Designing a minibinder against RNA polymerase subunit sigma-24

The target is RNA polymerase subunit sigma-24 from a bacterium of the PVC group, or possibly one domain of that protein.

Target sequence: MCEPSDIELMGQTRAGNEESFAILIRRHQAPLLNFFRRLGAHSDAEDLVQEVFVRLYRYRDRYAPSAKFTTFLYTLARHAWADRCRKSERRERIEERVRTEGPGADDGAWGRTAASLDAQQALGRLPEKLRVVLVMSLYQGLRYDEIADVLGIPQGTVKSRVFLALQRLREVYRDQP

The site lies in the target's largely helical C-terminal region. It takes in a loop around Ser116, the stretch from Ser137 to Asp145, and a mix of nonpolar, polar and basic side chains between Gln155 and Gln176.

The binder is a 75-residue helical miniprotein that starts as: DDFDEEAGLFMFLLLRAFKQWVEEGDEDDLEPMEELLIDLFAPFFRALYGSDGEEEMQAFLARLRAGFERILRSR

Predicted complex (target, then binder):
Amino acid sequence: MCEPSDIELMGQTRAGNEESFAILIRRHQAPLLNFFRRLGAHSDAEDLVQEVFVRLYRYRDRYAPSAKFTTFLYTLARHAWADRCRKSERRERIEERVRTEGPGADDGAWGRTAASLDAQQALGRLPEKLRVVLVMSLYQGLRYDEIADVLGIPQGTVKSRVFLALQRLREVYRDQP
Amino acid sequence: DDFDEEAGLFMFLLLRAFKQWVEEGDEDDLEPMEELLIDLFAPFFRALYGSDGEEEMQAFLARLRAGFERILRSR
Repeated sequence: MCEPSDIELMGQTRAGNEESFAILIRRHQAPLLNFFRRLGAHSDAEDLVQEVFVRLYRYRDRYAPSAKFTTFLYTLARHAWADRCRKSERRERIEERVRTEGPGADDGAWGRTAASLDAQQALGRLPEKLRVVLVMSLYQGLRYDEIADVLGIPQGTVKSRVFLALQRLREVYRDQP
Repeated sequence: DDFDEEAGLFMFLLLRAFKQWVEEGDEDDLEPMEELLIDLFAPFFRALYGSDGEEEMQAFLARLRAGFERILRSR
């Protein structure tokens, strides 16, 4: 009841109150970290979270108080993720596929003790557009209209992508030994 | 009980997605979504209940169907 809203904290941050920004960081850093990890970030997930907050502070005057804070925050997160995946800046590294796949090194022994059935690995096998929508819905708890706003797509497209993501997830689990 | 919290959370989130689909979706879409949920949950039931997994899954599905029938009839 006494906790200030995100909108209030952003207004105070715009007015120069750095403690209010620190509260926003503490409140949102764990959900953002989970978002990036579920999308496939590994060692750079924390750097991506930091990038989001740098952008949040840099663009604080562009936040409209009538807009939902979570929509603004995840729009910045989506952009940070897209920049990481940037098409025109393709790196010509010799990448060992083994190092860049999901859990990686010890995935050969899963299954018997983990009832998760390697959910993170399954998410990593989804096409990116489907993975983003599913992660926002399942792990971030965003409503379909909120996801639509973040991604700039129709709400019906969000719904159909959730369905397609679940179909692909089923195929991933069917193909597991 | 060594149930993997990650697996439990994932199953709960899948149920929430299914419930949201039932609440916001077209009745024609319910059976395809139910089939997906069944297929996604079957490995979890086998991991949790071993040889009893099929029976436990069928009991779960019966409760789920009964719950959704009540929701649909209350509209």

All structures and outcomes here are a computer model's view of the interface, not laboratory measurements. Each variant is made from, and compared with, the reference, meaning the best design so far. Substitutions always refer to the binder. The first reference is the starting design, which cannot be placed on the target with confidence.

1. How is binding affected by Asp39Glu? Result: It isn't, really, according to the prediction. The substitution keeps a negative charge in helix 2 and lengthens the side chain by one carbon. Neither design docks reliably, so there are no contacts to compare.

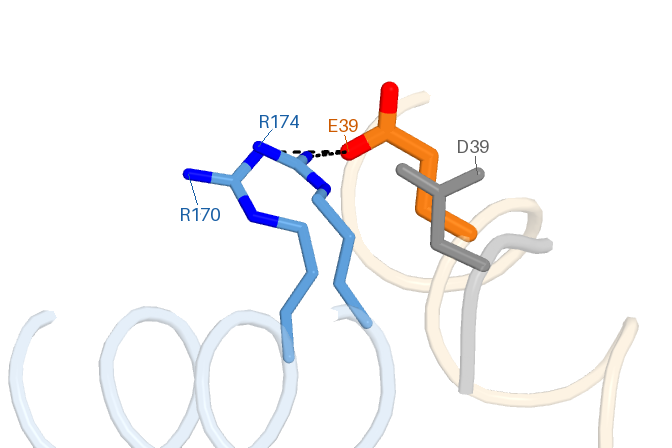
Asp39Glu beside target Arg170 and Arg174, with the old side chain in gray, the new one in orange and target residues in blue. Here and below, any dashes link polar atoms that lie close in one sampled model; the text goes by what most predictions agree on, which may be fewer bonds.

2. Does the Leu14Tyr variant hold on to the target more tightly? Result: Seemingly not; its predicted grip loosens. A larger aromatic side chain with a polar tip may fit this part of helix 1 poorly, but with both poses uncertain, that is only a guess.

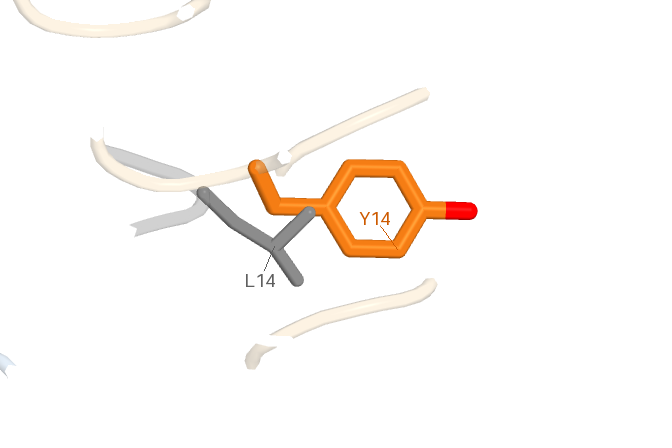
Leu14Tyr, with the old binder laid onto the new pose and no target residue near enough to draw.

3. Would you expect Glu24Ser to help this binder engage the target? Result: No, modelled engagement seems unaffected. Helix 1 trades a long acidic side chain for a short neutral one, and the binder's placement remains unsettled.

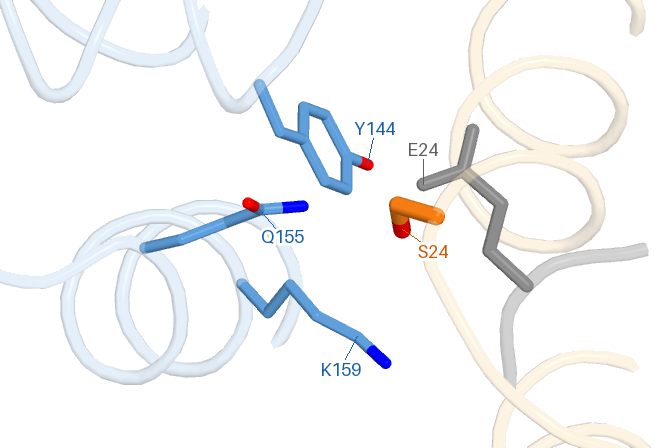
Glu24Ser with target Tyr144, Gln155 and Lys159.

4. Does Leu14Ile weaken binding? Result: No, predicted binding looks unaffected. Isoleucine keeps the size and nonpolar character of leucine, which may be why it is tolerated where tyrosine is not. There is no dependable pose against which to check this.

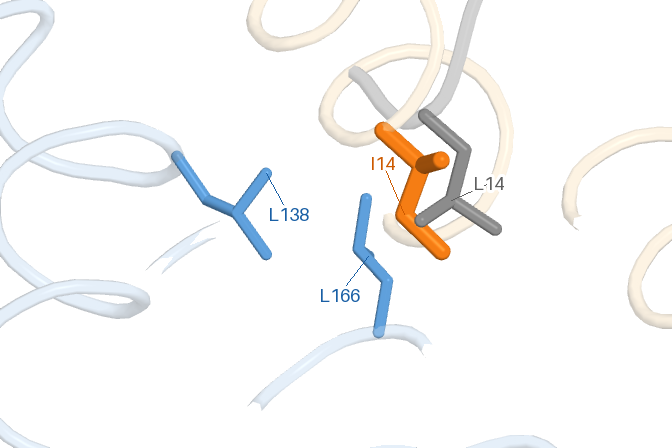
Leu14Ile with target Leu138 and Leu166.

5. How is binding affected by Pro32Trp? Result: Negatively, in the prediction. A compact ring in helix 2 gives way to the bulkiest side chain. Crowding is a possible cause, though neither design is positioned firmly enough to show it.

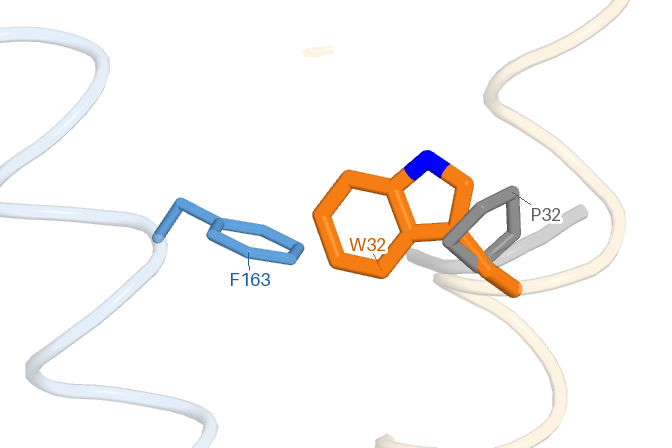
Pro32Trp with target Phe163.

6. Does the Pro32Ile variant hold on more tightly? Result: Seemingly not; its computed grip stays similar. Docking is still uncertain, but the two variants at this position suggest that it accepts a medium-sized nonpolar residue more readily than a very large one. The starting design remains the reference.

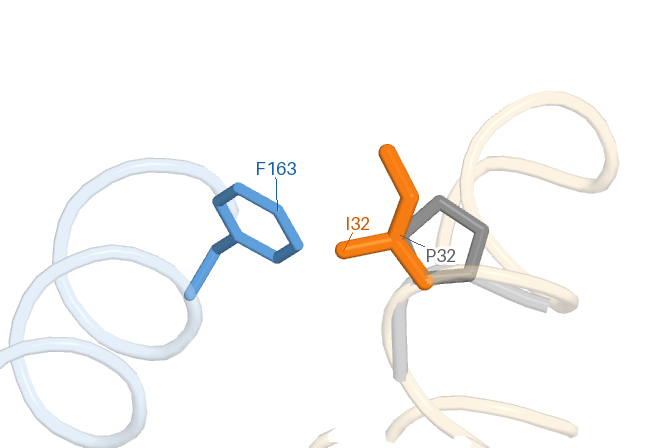
Pro32Ile with target Phe163.

7. Would you expect Leu48Arg to help this binder engage the target? Result: Yes, it is predicted to help, and this variant becomes the reference. The binder now takes up a discernible pose, yet Arg48 in helix 2 makes no consistent contact with the target, so its contacts do not explain the gain. One possibility is that a charged side chain suits an exposed position better than a greasy one.

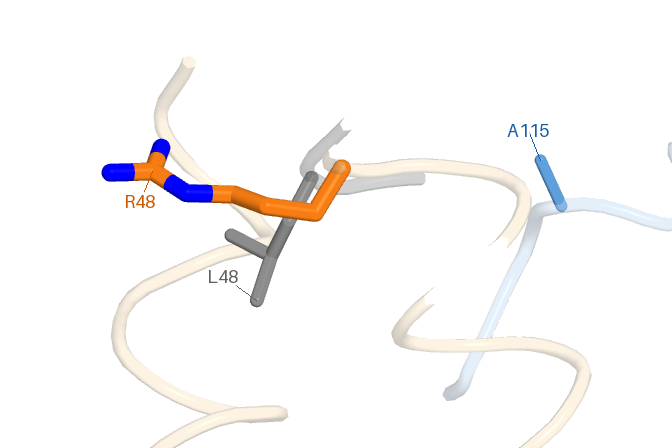
Leu48Arg with target Ala115.

8. Does Leu13Ile weaken binding? Result: Yes, in the model it does. In the reference, Leu13 of helix 1 rests against target Leu138 and Tyr139, whereas with isoleucine the pose becomes unreliable. The two side chains are the same size, so shape probably matters: isoleucine branches closer to the backbone and may meet this nonpolar patch less snugly.

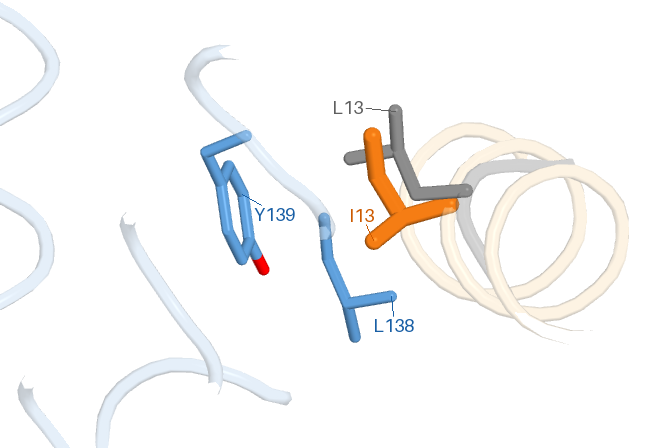
Leu13Ile with target Leu138 and Tyr139.

9. How is binding affected by Met33Trp? Result: Negatively, by the model's estimate. Met33 in helix 2 lies against target Leu166, and the variant no longer docks convincingly. Flexible methionine can mould itself to a hydrophobic surface where a broad, rigid indole ring may not fit.

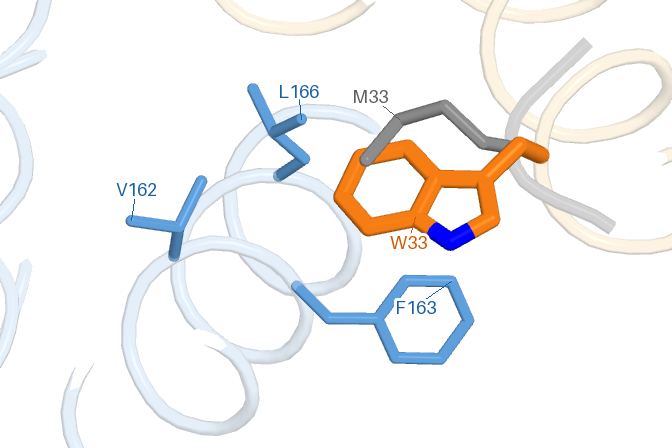
Met33Trp with target Val162, Phe163 and Leu166.

10. Does the Asp39Trp variant hold on to the target more tightly? Result: Seemingly not; its predicted grip loosens sharply. Binder Asp39 sits against target Arg170 and forms salt bridges with both Arg170 and Arg174, while the variant has no trustworthy pose. The likely cause is the loss of a negative charge facing two arginines, perhaps compounded by bulk. This fits the neutral outcome of Asp39Glu, although that comparison involves designs with uncertain poses.

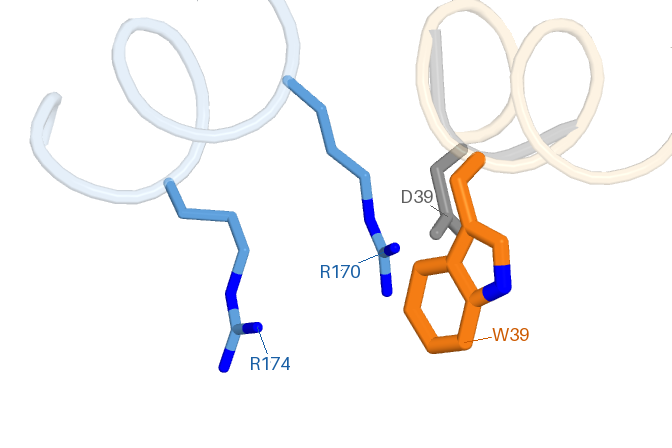
Asp39Trp with target Arg170 and Arg174.

11. Would you expect Pro43Ala to help this binder engage the target? Result: Yes, the prediction improves greatly, and this variant becomes the reference. Pro43 has no lasting contact with the target, whereas Ala43 grazes target Arg170, Tyr173 and Arg174. Along helix 2, binder Leu37 now meets target Leu166, and binder Ala47 meets target Tyr173. Meanwhile, binder Glu6 loses its salt bridge to target Arg38, and binder Phe10 leaves target Ala119 and Tyr173. Proline lacks the backbone NH needed for helical hydrogen bonding, so alanine plausibly lets a more regular helix settle along the target. That may matter more than its own light contacts.

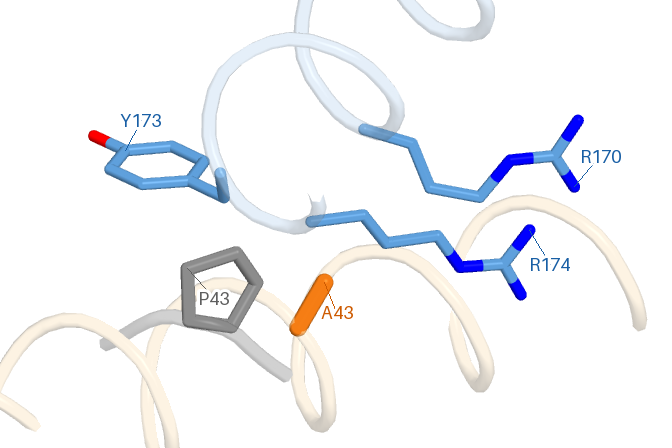
Pro43Ala with target Arg170, Tyr173 and Arg174, the old binder laid onto the new pose.

12. Does Gln20Asn weaken binding? Result: No, computed binding looks unaffected. Gln20 in helix 1 hydrogen-bonds to the backbone of target Ser137 and Leu142 and leans on Ser137 and Tyr144. The shorter asparagine keeps the Ser137 backbone bond and the Tyr144 contact, but exchanges the Leu142 bond for one to the Ser137 side chain. The trade appears even, and the reference keeps glutamine.

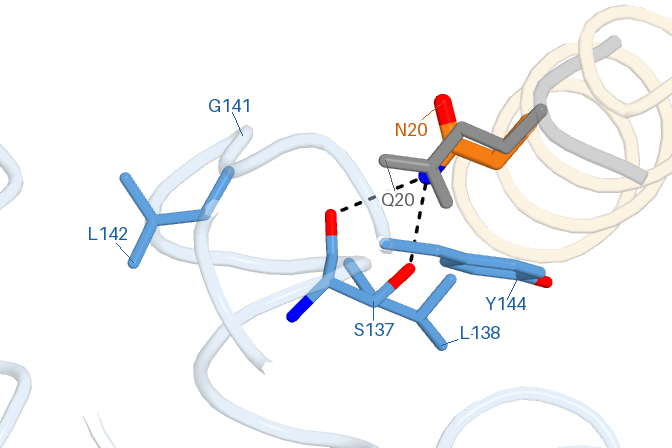
Gln20Asn with target Ser137, Leu138, Gly141, Leu142 and Tyr144.

13. How is binding affected by Ser74Ala? Result: Hardly at all, in the prediction. Neither side chain at this helix 3 position is in regular contact with the target, so removing the hydroxyl presumably changes little at the interface. Serine stays.

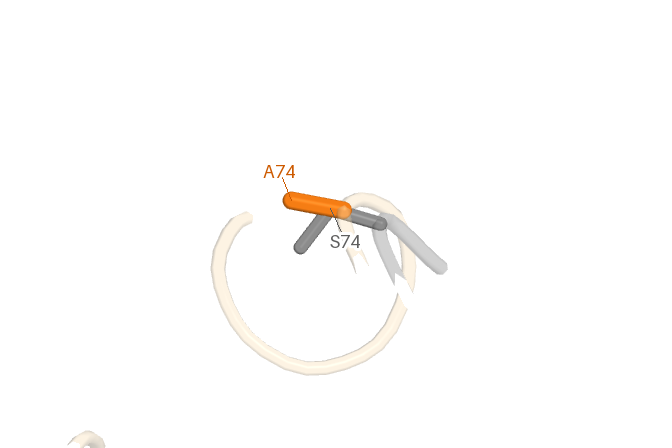
Ser74Ala, with no target residue near enough to draw.

14. Does the Ala17Glu variant hold on to the target more tightly? Result: Seemingly yes; its predicted grip tightens, and it becomes the reference. Ala17 in helix 1 only brushes target Leu138 and Tyr144. Glutamate hydrogen-bonds to target Ser137, Tyr144 and the backbone of Leu138, and also packs against that leucine. Nearby, target Arg143 gains a contact with binder Gln20 and a salt bridge with binder Glu23. The longer side chain probably helps by bringing a carboxylate to polar groups that alanine cannot satisfy.

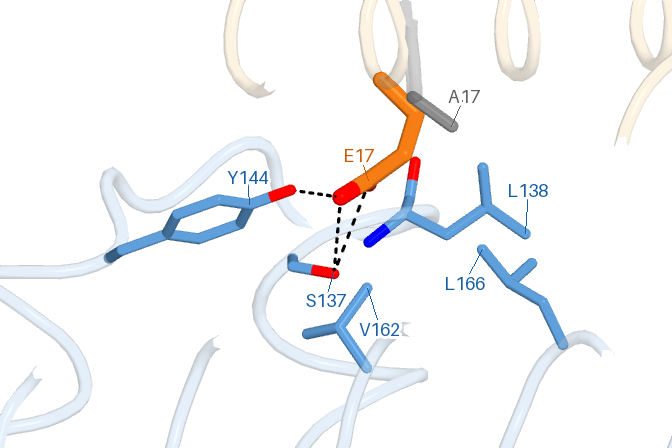
Ala17Glu with target Ser137, Leu138, Tyr144, Val162 and Leu166.

15. Would you expect Leu14His to help this binder engage the target? Result: No, predicted engagement seems unaffected, and leucine is retained. Both side chains merely skim target Leu138, and binder Leu40 loses its contact with target Leu166 at no evident cost. Position 14 appears peripheral, though the earlier tyrosine variant suggests a limit on its size.

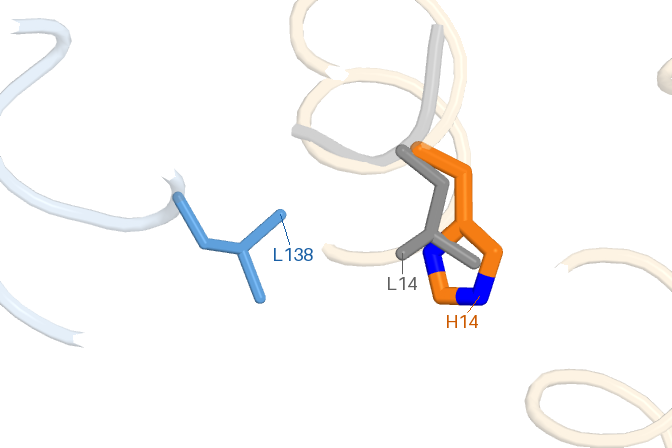
Leu14His with target Leu138.

16. Does Gln20Asn weaken binding now that the binder carries Glu17? Result: No, modelled binding again looks unaffected. In this reference, Gln20 hydrogen-bonds to the backbone of target Leu142 and Tyr144 and lies against Arg143 and Tyr144. Asparagine keeps only the packing against Tyr144. The lost contacts do not show up in the outcome, perhaps because binder Glu17 already secures this region. The reference is unchanged.

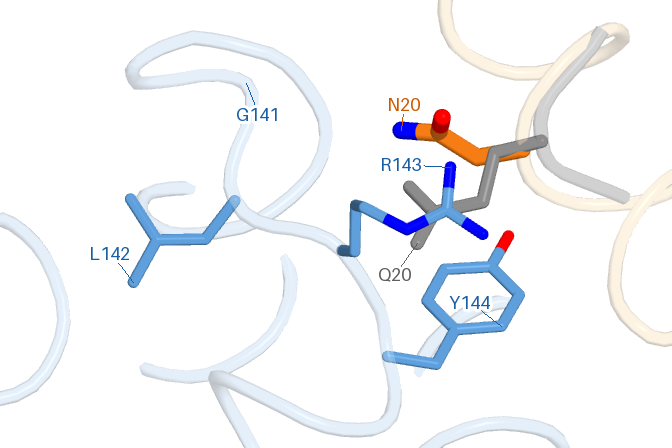
Gln20Asn with target Gly141, Leu142, Arg143 and Tyr144.

17. How is binding affected by Glu24Ser in the current reference? Result: It isn't, really, as far as the model can tell. Serine gives up glutamate's salt bridge to target Arg143 and hydrogen bond to target Gln155, and binder Glu23 also loses its bridge to Arg143. In return, a negative charge is removed from beside target Asp145, Ser24 packs against target Lys159, and binder Glu17 packs against target Tyr144. Position 24 keeps its own Tyr144 contact and its backbone hydrogen bond to Lys159. Gains and losses may cancel, and glutamate stays.

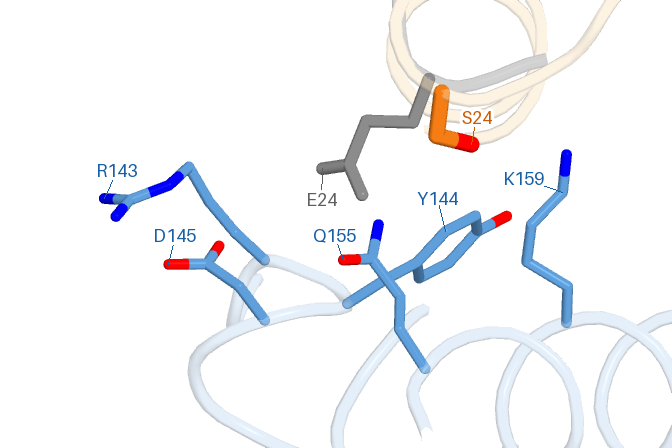
Glu24Ser with target Arg143, Tyr144, Asp145, Gln155 and Lys159.

The best design overall is Leu48Arg + Pro43Ala + Ala17Glu. It is predicted to engage the target far better than the starting design, and its interface is modelled with confidence.

Final sequence: DDFDEEAGLFMFLLLREFKQWVEEGDEDDLEPMEELLIDLFAAFFRARYGSDGEEEMQAFLARLRAGFERILRSR

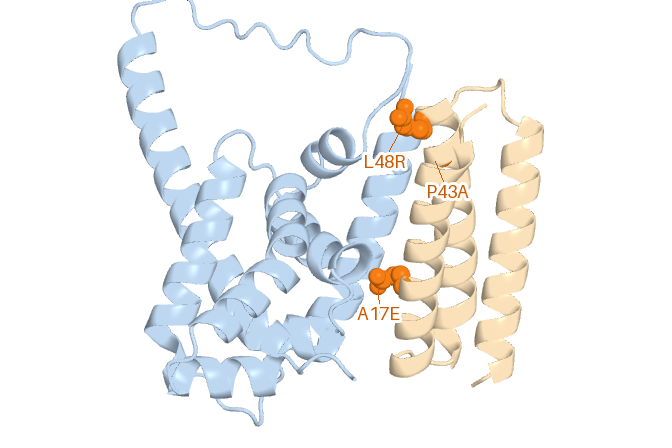
The final complex, with the target in pale blue, the binder in pale orange and side chains that differ from the start as orange spheres.

What does this target want from a binder? The predictions favor two helices that combine nonpolar packing with well-placed polar groups. On binder helix 1, they favor leucine at 13 against target Leu138 and Tyr139, and glutamate at 17 to hydrogen-bond with target Ser137, Tyr144 and the Leu138 backbone. Binder Arg16 bonds to the target backbone and binder Trp21 lies on target Tyr144, Lys159 and Phe163, though no variant tests either. Binder positions 20 and 24 tolerate shorter polar residues.

On binder helix 2, the predictions favor an acidic residue at 39 facing target Arg170 and Arg174, and helix-friendly alanine at 43. Around these runs a nonpolar face: binder Pro32, Met33, Leu36, Leu37 and Leu40 cover the surface around target Phe163 and Leu166, while binder Ala43, Phe44 and Ala47 gather on target Tyr173. Arginine is preferred to leucine at 48, where it ends up against target Ser116, although the reason for its benefit is unclear.

The predictions argue against proline at binder position 43, isoleucine at 13, tyrosine at 14, and tryptophan at 32 or 33, and strongly against replacing the acid at 39 with tryptophan.